User: An aspartate on one strand of this target forms salt bridges with arginines from both a strand and a helix of the binder. The target is a prolyl 4-hydroxylase alpha subunit domain-containing protein from Actinomycetes, and the binder is an 87-residue minibinder.

Target: MVLTLDSALEERTQPFQLFRGRDLLDDGQLEQLLATMPTADVAKIAVEDPKHEKQYRMNLVDLVVLEEDAPVFPRLPAIWRDLVEELRGAGFTSWLEKSTGIELAGLKRSIGLYTHRNGDYLSVHKDKPTKAITVILYLNRDWPVEAGGQFQIFASPKAGPTEEISPVGGQLLAFPPTDKSWHAVSKIEHPEGTERITVQIEYWLDTELAGSAYRPQN

Starting binder: MADVTIDISRSPDDPELFRLRQRVRGPEVAAETRELELTADEVAEVLAEVEAYRAGDRRLRGRVGYFLFRAGLDPESADFVFFVRIR

Predicted complex (target, then binder):
């Protein structure tokens, strides 16, 4: 077992429903994950249209796509394969259902390894309503506050954030999309080049609409 | 309908690898570029996926389909036009 799933998540409902867990990875497990990061099938992703509402640059290793193994899967180091098998398993889904009260069994999930470099950010947005829940597992051992890369929580898209959460390893965030679920990732200012590292799990309500074209904010 | 450009060239960083750059454009789709380094066998897999799609197998169950899904498109239901360039 790579994850420690014996604690309940802390829930908040304002400005939107968000669940937070801490200490899901012990130091030894986190250290092994970081030491064996996948290096194959790392895709650089960027939005090319500067007028698009959502702006981002990131690196992504697909691990699972709608329950299908991504191309990297046969080449994953053992601890990464163990982690992915836990995250795609029924045990993780049952734990998440118990923790959140959200029905997830039978839904298809996607799992990806995301990294963000100095200068990267994710503009304020809401997730697609066809997503049942986004789960973010953080893997950074140490992360200085001045480096940015904070998960930002907003009461509205035009205000400043009401709260920021540093991407410290062993934490987990989970949140369903709602009309109020405005969030962002603040610009990373890490001149030494350390990347922000997350594993993200998405459960999808409707896979036909999972790939729908991006829409402007309501 | 989405236009998908796939540019394939030798990697500037490793002469045994190829740089594949996929770009997606459509009227309701963010213009997104995805770039990665692939072996010759992996490039062959990408090309085979595109050729299967052109021959009527609309499932796109490989790297091409994964990139389209991440761009916000359903690879099984949307229509695509592929432009493949090899340098």
């Amino acid at each position: 077992m790579v994850l420690t799933l014996d604690s309940a998540l802390e829930e908040r409902t304002q400005p939107f429903q968000l669940f937070r867990g801490r200490d899901l990875l012990d130091d030894g497990q986190l250290e092994q994950l970081l030491a064996t990061m996948p290096t194959a099938d790392v895709a650089k992703i960027a939005v090319e249209d500067p007028k698009h509402e959502k702006q981002y640059r990131m690196n992504l290793v697909d691990l699972v796509v709608l329950e299908e193994d991504a191309p990297v899967f046969p080449r994953l180091p053992a601890i990464w394969r163990d982690l992915v098998e836990e995250l795609r398993g029924a045990g993780f889904t049952s734990w998440l259902e118990k923790s959140t009260g959200i029905e997830l069994a039978g839904l298809k999930r996607s799992i990806g390894l995301y990294t963000h470099r100095n200068g990267d950010y994710l503009s304020v947005h809401k997730d697609k309503p066809t997503k049942a829940i986004t789960v973010i597992l953080y893997l950074n051992r140490d992360w200085p506050v001045e480096a940015g890369g904070q998960f930002q929580i907003f009461a509205s898209p035009k205000a400043g954030p009401t709260e920021e959460i540093s991407p410290v390893g062993g934490q987990l965030l989970a949140f369903p999309p709602t009309d109020k679920s405005w969030h962002a990732v603040s610009k990373i200012e890490h001149p030494e080049g350390t990347e922000r590292i997350t594993v993200q799990i998405e459960y999808w309500l409707d896979t036909e609409l999972a790939g729908s074209a991006y829409r402007p904010q309501n | 309908m989405a236009d998908v450009t796939i540019d394939i060239s030798r990697s500037p960083d490793d002469p045994e690898l190829f740089r594949l750059r996929q770009r997606v454009r459509g009227p309701e789709v963010a213009a997104e570029t995805r770039e990665l380094e692939l072996t010759a066998d992996e490039v062959a897999e990408v090309l085979a996926e595109v050729e299967a799609y052109r021959a009527g197998d609309r499932r796109l169950r490989g790297r091409v389909g994964y990139f389209l899904f991440r761009a916000g498109l359903d690879p099984e239901s949307a229509d695509f036009v592929f432009f493949v360039r090899i340098r």

How is the interface built?

Model: The complexes are all models, so structures and binding outcomes alike are predictions, not measurements. That aspartate is the target's D62. The binder's third strand pairs with the target strand around K44 and A46, while its second helix lies against target V65, L66 and P71.

User: What does R25->E do? The binder's R25, on its second strand, has no lasting contact with the target.

Model: Predicted affinity rises, and this becomes the best design so far. The glutamate makes no lasting contact either, so the contacts leave the gain unexplained.

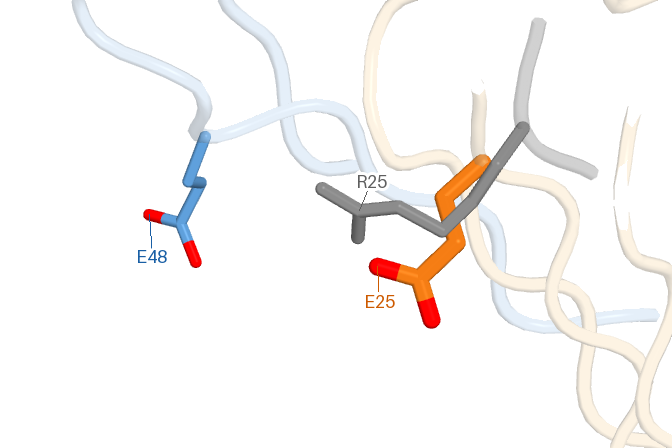
R25->E near target E48, with the old side chain in gray, the new one in orange and target residues in blue. Dashes in these pictures mark polar contacts in a single prediction; the discussion ignores those that don't recur across predictions.

User: And E35->H? The binder's E35 shares a backbone hydrogen bond with target K44.

Model: The modelled interaction gets far weaker, and the mutant has no reliable placement on the target. Histidine can make the same backbone bond in principle, so the cause is unclear.

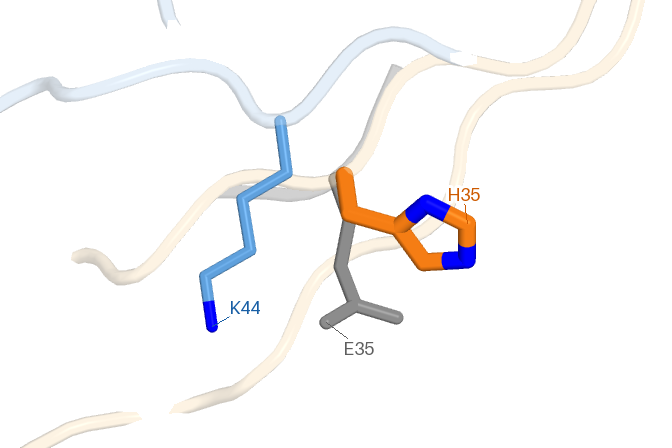
E35->H with target K44.

User: What about R34->H + R70->M? Both arginines pair with target D62. R34 also rests on target A43 and I45, while R70 lies against target L60, bridges to E202 and hydrogen-bonds to Y114.

Model: Predicted binding is greatly reduced, with no convincing bound arrangement. Removing both positive charges probably leaves this acidic patch without partners, though the loss cannot be divided between the substitutions.

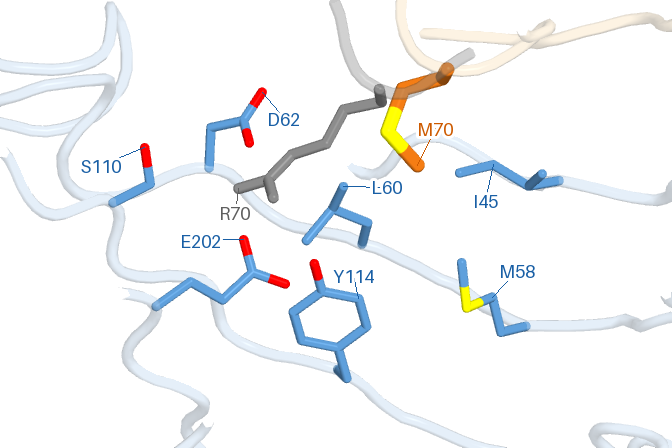
R70->M among target L60, D62, Y114 and E202.

User: How does R61->Q + P75->I fare? In the binder's loops, R61 forms a salt bridge with target E68, and P75 grazes target Y214.

Model: Predicted affinity is about the same, so neither is kept. Q61 brushes target Y214, and I75 has no stable contact. The binder's R34 and E42 lose their salt bridges, while its Y66 gains contacts with target D62 and Y214, which may compensate.

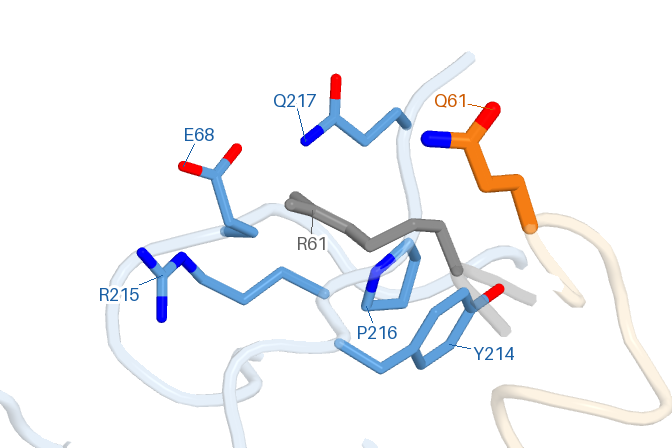
R61->Q with target E68 and Y214.

User: Next is A30->F + E76->K. The binder's A30 touches target V47 and H52, with a backbone hydrogen bond to the latter, and E76 has no regular partner.

Model: Predicted binding is essentially unchanged. The binder shifts, F30 meets target H52 and A213, and K76 stays unengaged. The ring seems to trade one set of contacts for another.

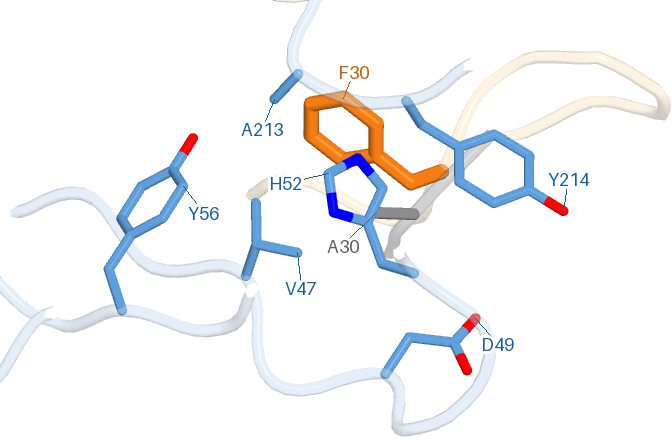
A30->F with target V47, H52 and A213.

User: What happens with F69->T? The binder's F69 sits against target V65, L66 and W204.

Model: The modelled interaction stays about as strong. In a shifted complex, threonine retains only target V65, and the binder's R70 settles against target D62. Despite its hydrophobic surroundings, the aromatic ring appears dispensable.

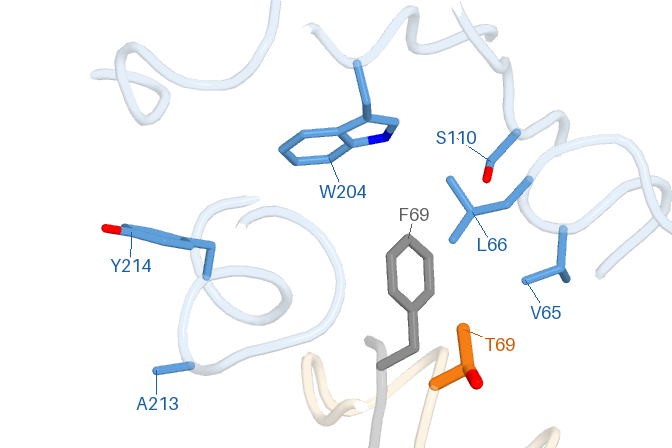
F69->T with target V65, L66 and W204.

User: And F69->M + P75->W, replacing that same ring and the proline at the edge of target Y214?

Model: Predicted affinity hardly moves. The binder repositions, with M69 touching target V65 and W75 finding no lasting partner. Extra bulk at 75 apparently adds little when it does not engage the target.

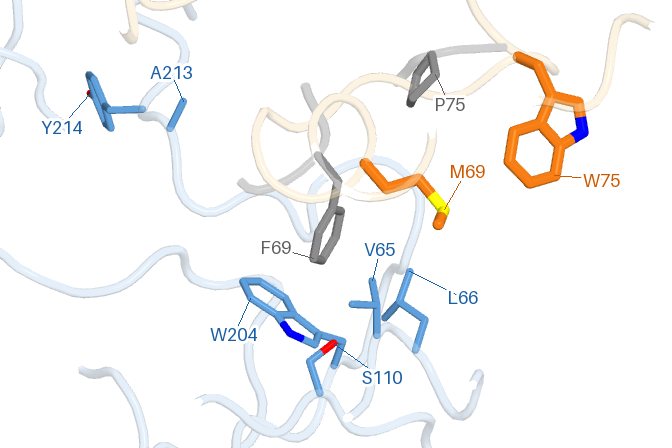
F69->M + P75->W with target V65, L66, W204 and Y214.

User: What of F69->L + D74->F? Besides the ring on target V65, L66 and W204, this replaces a binder aspartate that skims target L209 and Y214.

Model: Predicted binding is about level. With the binder displaced, L69 contacts target V65, L66 and Y214, and F74 lies against target A213 and Y214. Added hydrophobic contact with this stretch near the target's C-terminus brings no net gain.

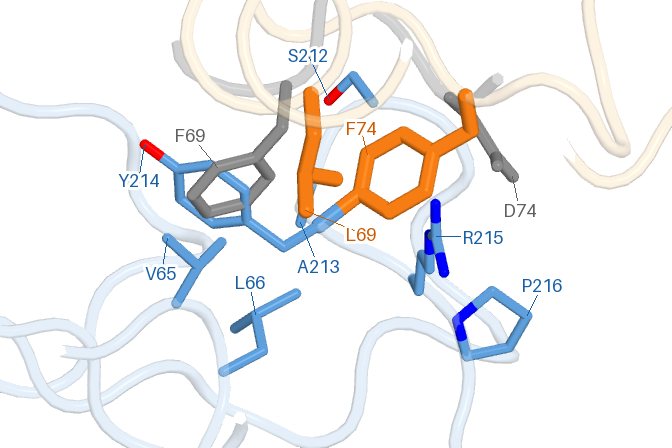
F69->L + D74->F with target V65, L66, A213 and Y214.

User: How about A30->Q + R63->Y? A30 touches target V47 and H52. The binder's R63 bridges to target D41 and rests on P71, close to the like charge of target R75.

Model: This mutant is predicted to bind much more weakly. The binder moves, Q30 meets target V47 and P216, and Y63 only grazes D41. The binder's R34 loses target A43 and D62, and its Y66 loses V65. Losing the charge at 63 is a plausible cause, but the glutamine may contribute.

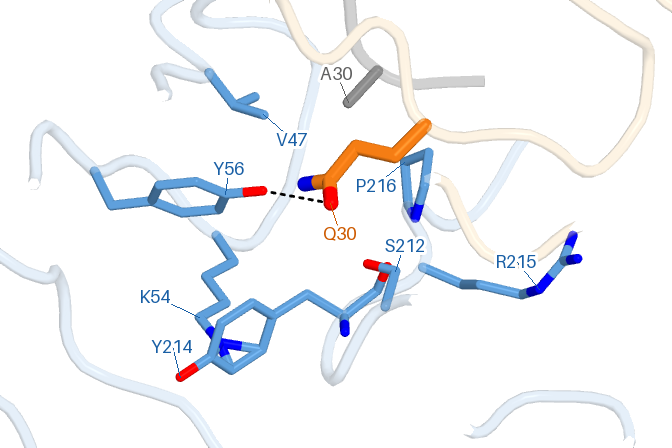
A30->Q with target V47, Y56 and P216.

User: And E76->L, at a binder loop position with no persistent target contact?

Model: There is no real change in predicted affinity. Leucine finds no partner either, which suggests that this position lies outside the working interface.

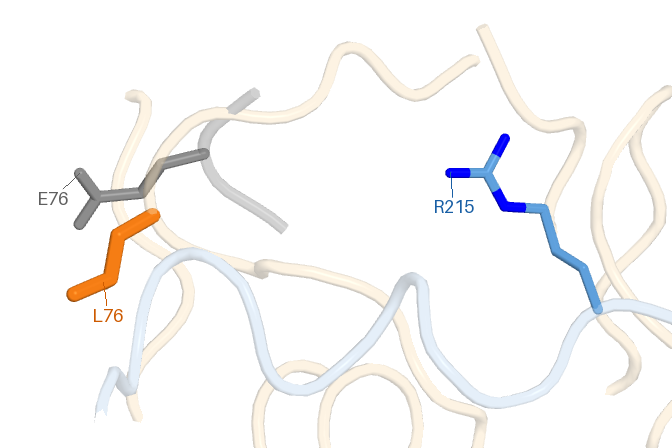
E76->L with target R215.

User: What does T33->F do? The binder's T33 makes a backbone hydrogen bond with target A46.

Model: The modelled interaction gets weaker. That bond survives, the ring lies across target K44, A46 and E48, and the binder's R21, R23 and A31 all gain interactions with E48. These extra contacts do not explain the decline, though a small, beta-branched threonine may suit the paired strand better.

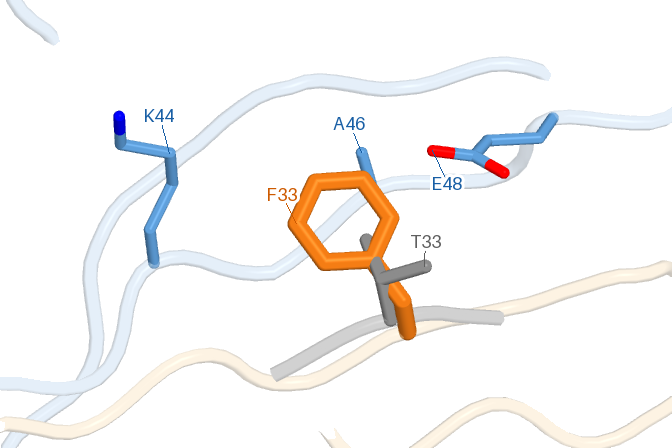
T33->F with target K44, A46 and E48.

User: What about E35->K + D74->A? E35 has its backbone bond to target K44, and D74 lightly touches target L209 and Y214.

Model: Predicted binding is practically unchanged. K35 keeps the backbone bond, A74 meets target G211, and contact with target I45 passes from the binder's R34 to its E32. Since a charge reversal is tolerated here, loss of the negative charge seems unlikely to explain the histidine result.

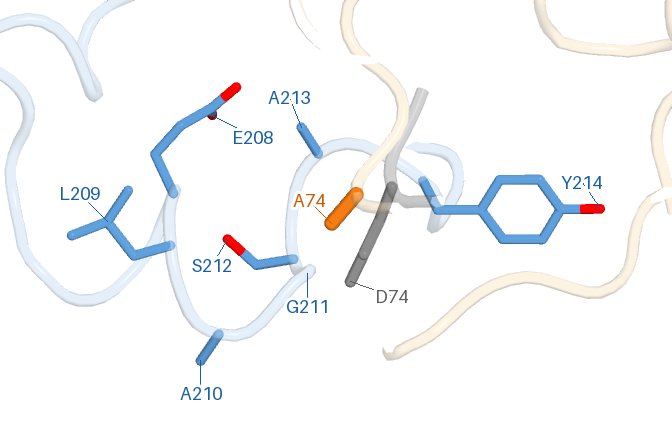
D74->A with target L209, G211 and Y214.

User: Next is R59->N + Y66->N. The binder's R59 brushes target Y214, and its Y66 lies against target V65 and P71.

Model: Predicted affinity rises sharply, making this the best design so far, with R25->E carried along. The binder shifts, N59 has no lasting contact, and N66 keeps only target V65. A smaller residue at 66 may let the helix seat better, but neither substitution is tested alone.

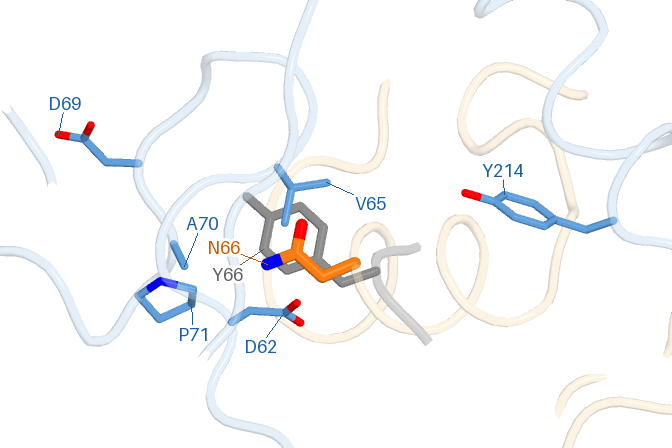
Y66->N with target D62, V65 and P71.

User: And V29->T + R70->E? The binder's V29 has no regular partner, while its R70 engages target L60, D62, Y114 and E202.

Model: Predicted binding is severely reduced, and no dependable complex emerges. A glutamate facing target D62 and E202 would replace attraction with repulsion. That is the likelier cause, although the threonine's effect is not isolated.

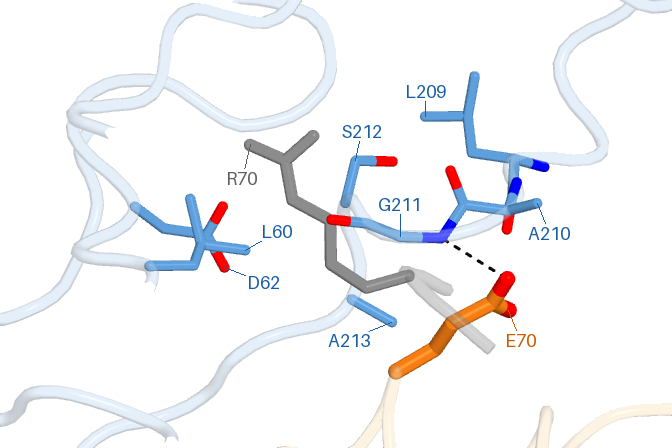
R70->E with target L60, D62 and L209.

User: How does E32->N + E35->L fare? The binder's E32 touches target V47 and hydrogen-bonds to Y56, and E35 pairs through its backbone with target K44.

Model: The mutant is predicted to bind more weakly. Both hydrogen bonds persist, but the shorter N32 no longer reaches V47. That lost contact could be responsible, as could the leucine at 35.

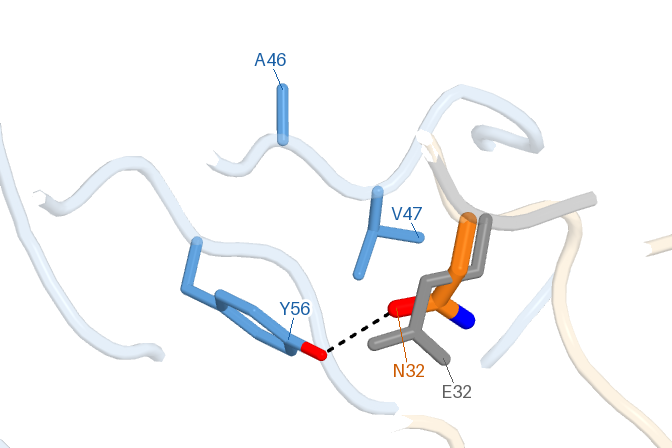
E32->N with target A46, V47 and Y56.

User: What happens with E42->M + R63->E? The binder's E42 bridges to target R75 and its R63 to target D41, each also near a like charge. R63 touches target P71 too.

Model: Predicted affinity falls steeply. Neither new residue holds a contact, and the binder shifts. Its L36 loses target D41, its R61 loses E68, and its N66 trades target V65 for a hydrogen bond to D62. The original charges probably work as a complementary pair, with attraction outweighing the nearby repulsion.

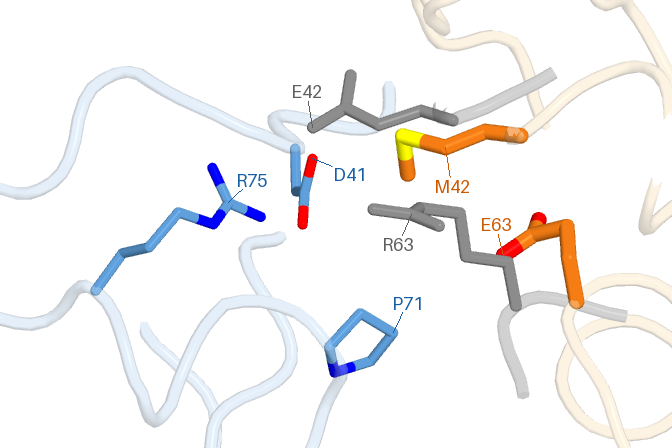
E42->M + R63->E with target D41, P71 and R75.

User: What about L60->E + F69->T? The binder's L60 has no stable contact, and its F69 still sits against target V65, L66 and W204.

Model: Predicted binding is improved, and both substitutions join the best design so far. E60 has no lasting partner, while T69 touches target V65 and L66. The binder's R61 gains a hydrogen bond to the backbone of target V65 and lies against E68. F69->T alone is neutral in the earlier design, so the gain may come from E60 or from the combination with the intervening changes.

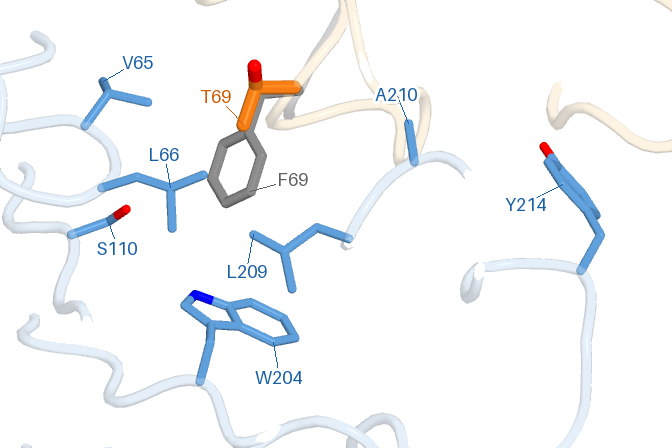
F69->T with target V65, L66 and W204.

User: And A31->Y + G62->N? The binder's A31 skims the target from A46 to D49, and its G62 just reaches target P71.

Model: The modelled interaction gets much weaker, with no trustworthy placement of the binder. Tyrosine may crowd the end of the paired strand, or the loop before the helix may need glycine's flexibility. This mutant cannot distinguish the two.

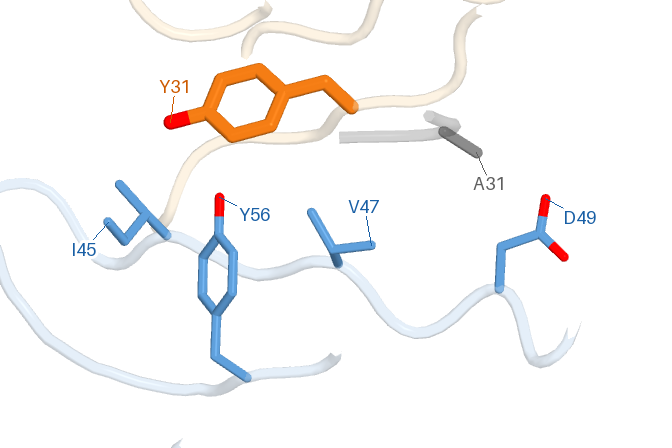
A31->Y, laid onto the earlier design's pose, with target I45, V47, D49 and Y56.

User: Which design is best overall, and what does this target want?

Model: The best carries R25->E + R59->N + L60->E + Y66->N + F69->T. It is predicted to bind far more tightly than the start, with a confidently modelled interface.

Final binder: MADVTIDISRSPDDPELFRLRQRVEGPEVAAETRELELTADEVAEVLAEVEAYRAGDRNERGRVGNFLTRAGLDPESADFVFFVRIR

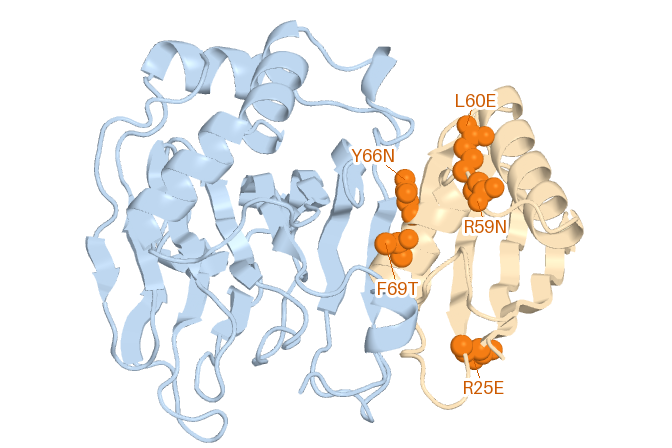
The whole final complex, with the target in pale blue, the binder in pale orange and side chains that differ from the start as orange spheres.

The predictions favor keeping the binder's charged network: R34 and R70 at target D62, with R70 also reaching E202 and Y114, R63 at target D41, and E42 at target R75. Every mutant that replaces one of these has much lower predicted affinity, although each carries two substitutions.

They also favor preserving the strand pairing of binder positions 33 and 35 with target A46 and K44. Threonine suits 33 better than phenylalanine, and 35 accepts glutamate or lysine, but not histidine. E32 is best left reaching target V47 and Y56, and A31 and G62 are safest kept small.

Against target V65 and L66, the favored design has small polar residues at binder positions 66 and 69, with R61 hydrogen-bonding to the target backbone. It also carries less positive charge at 25, 59 and 60, an effect that direct contacts do not explain. Large hydrophobic side chains at 30 or 74 to 76 bring no predicted gain in the mutants tried, so adding bulk just to make more contact is best avoided.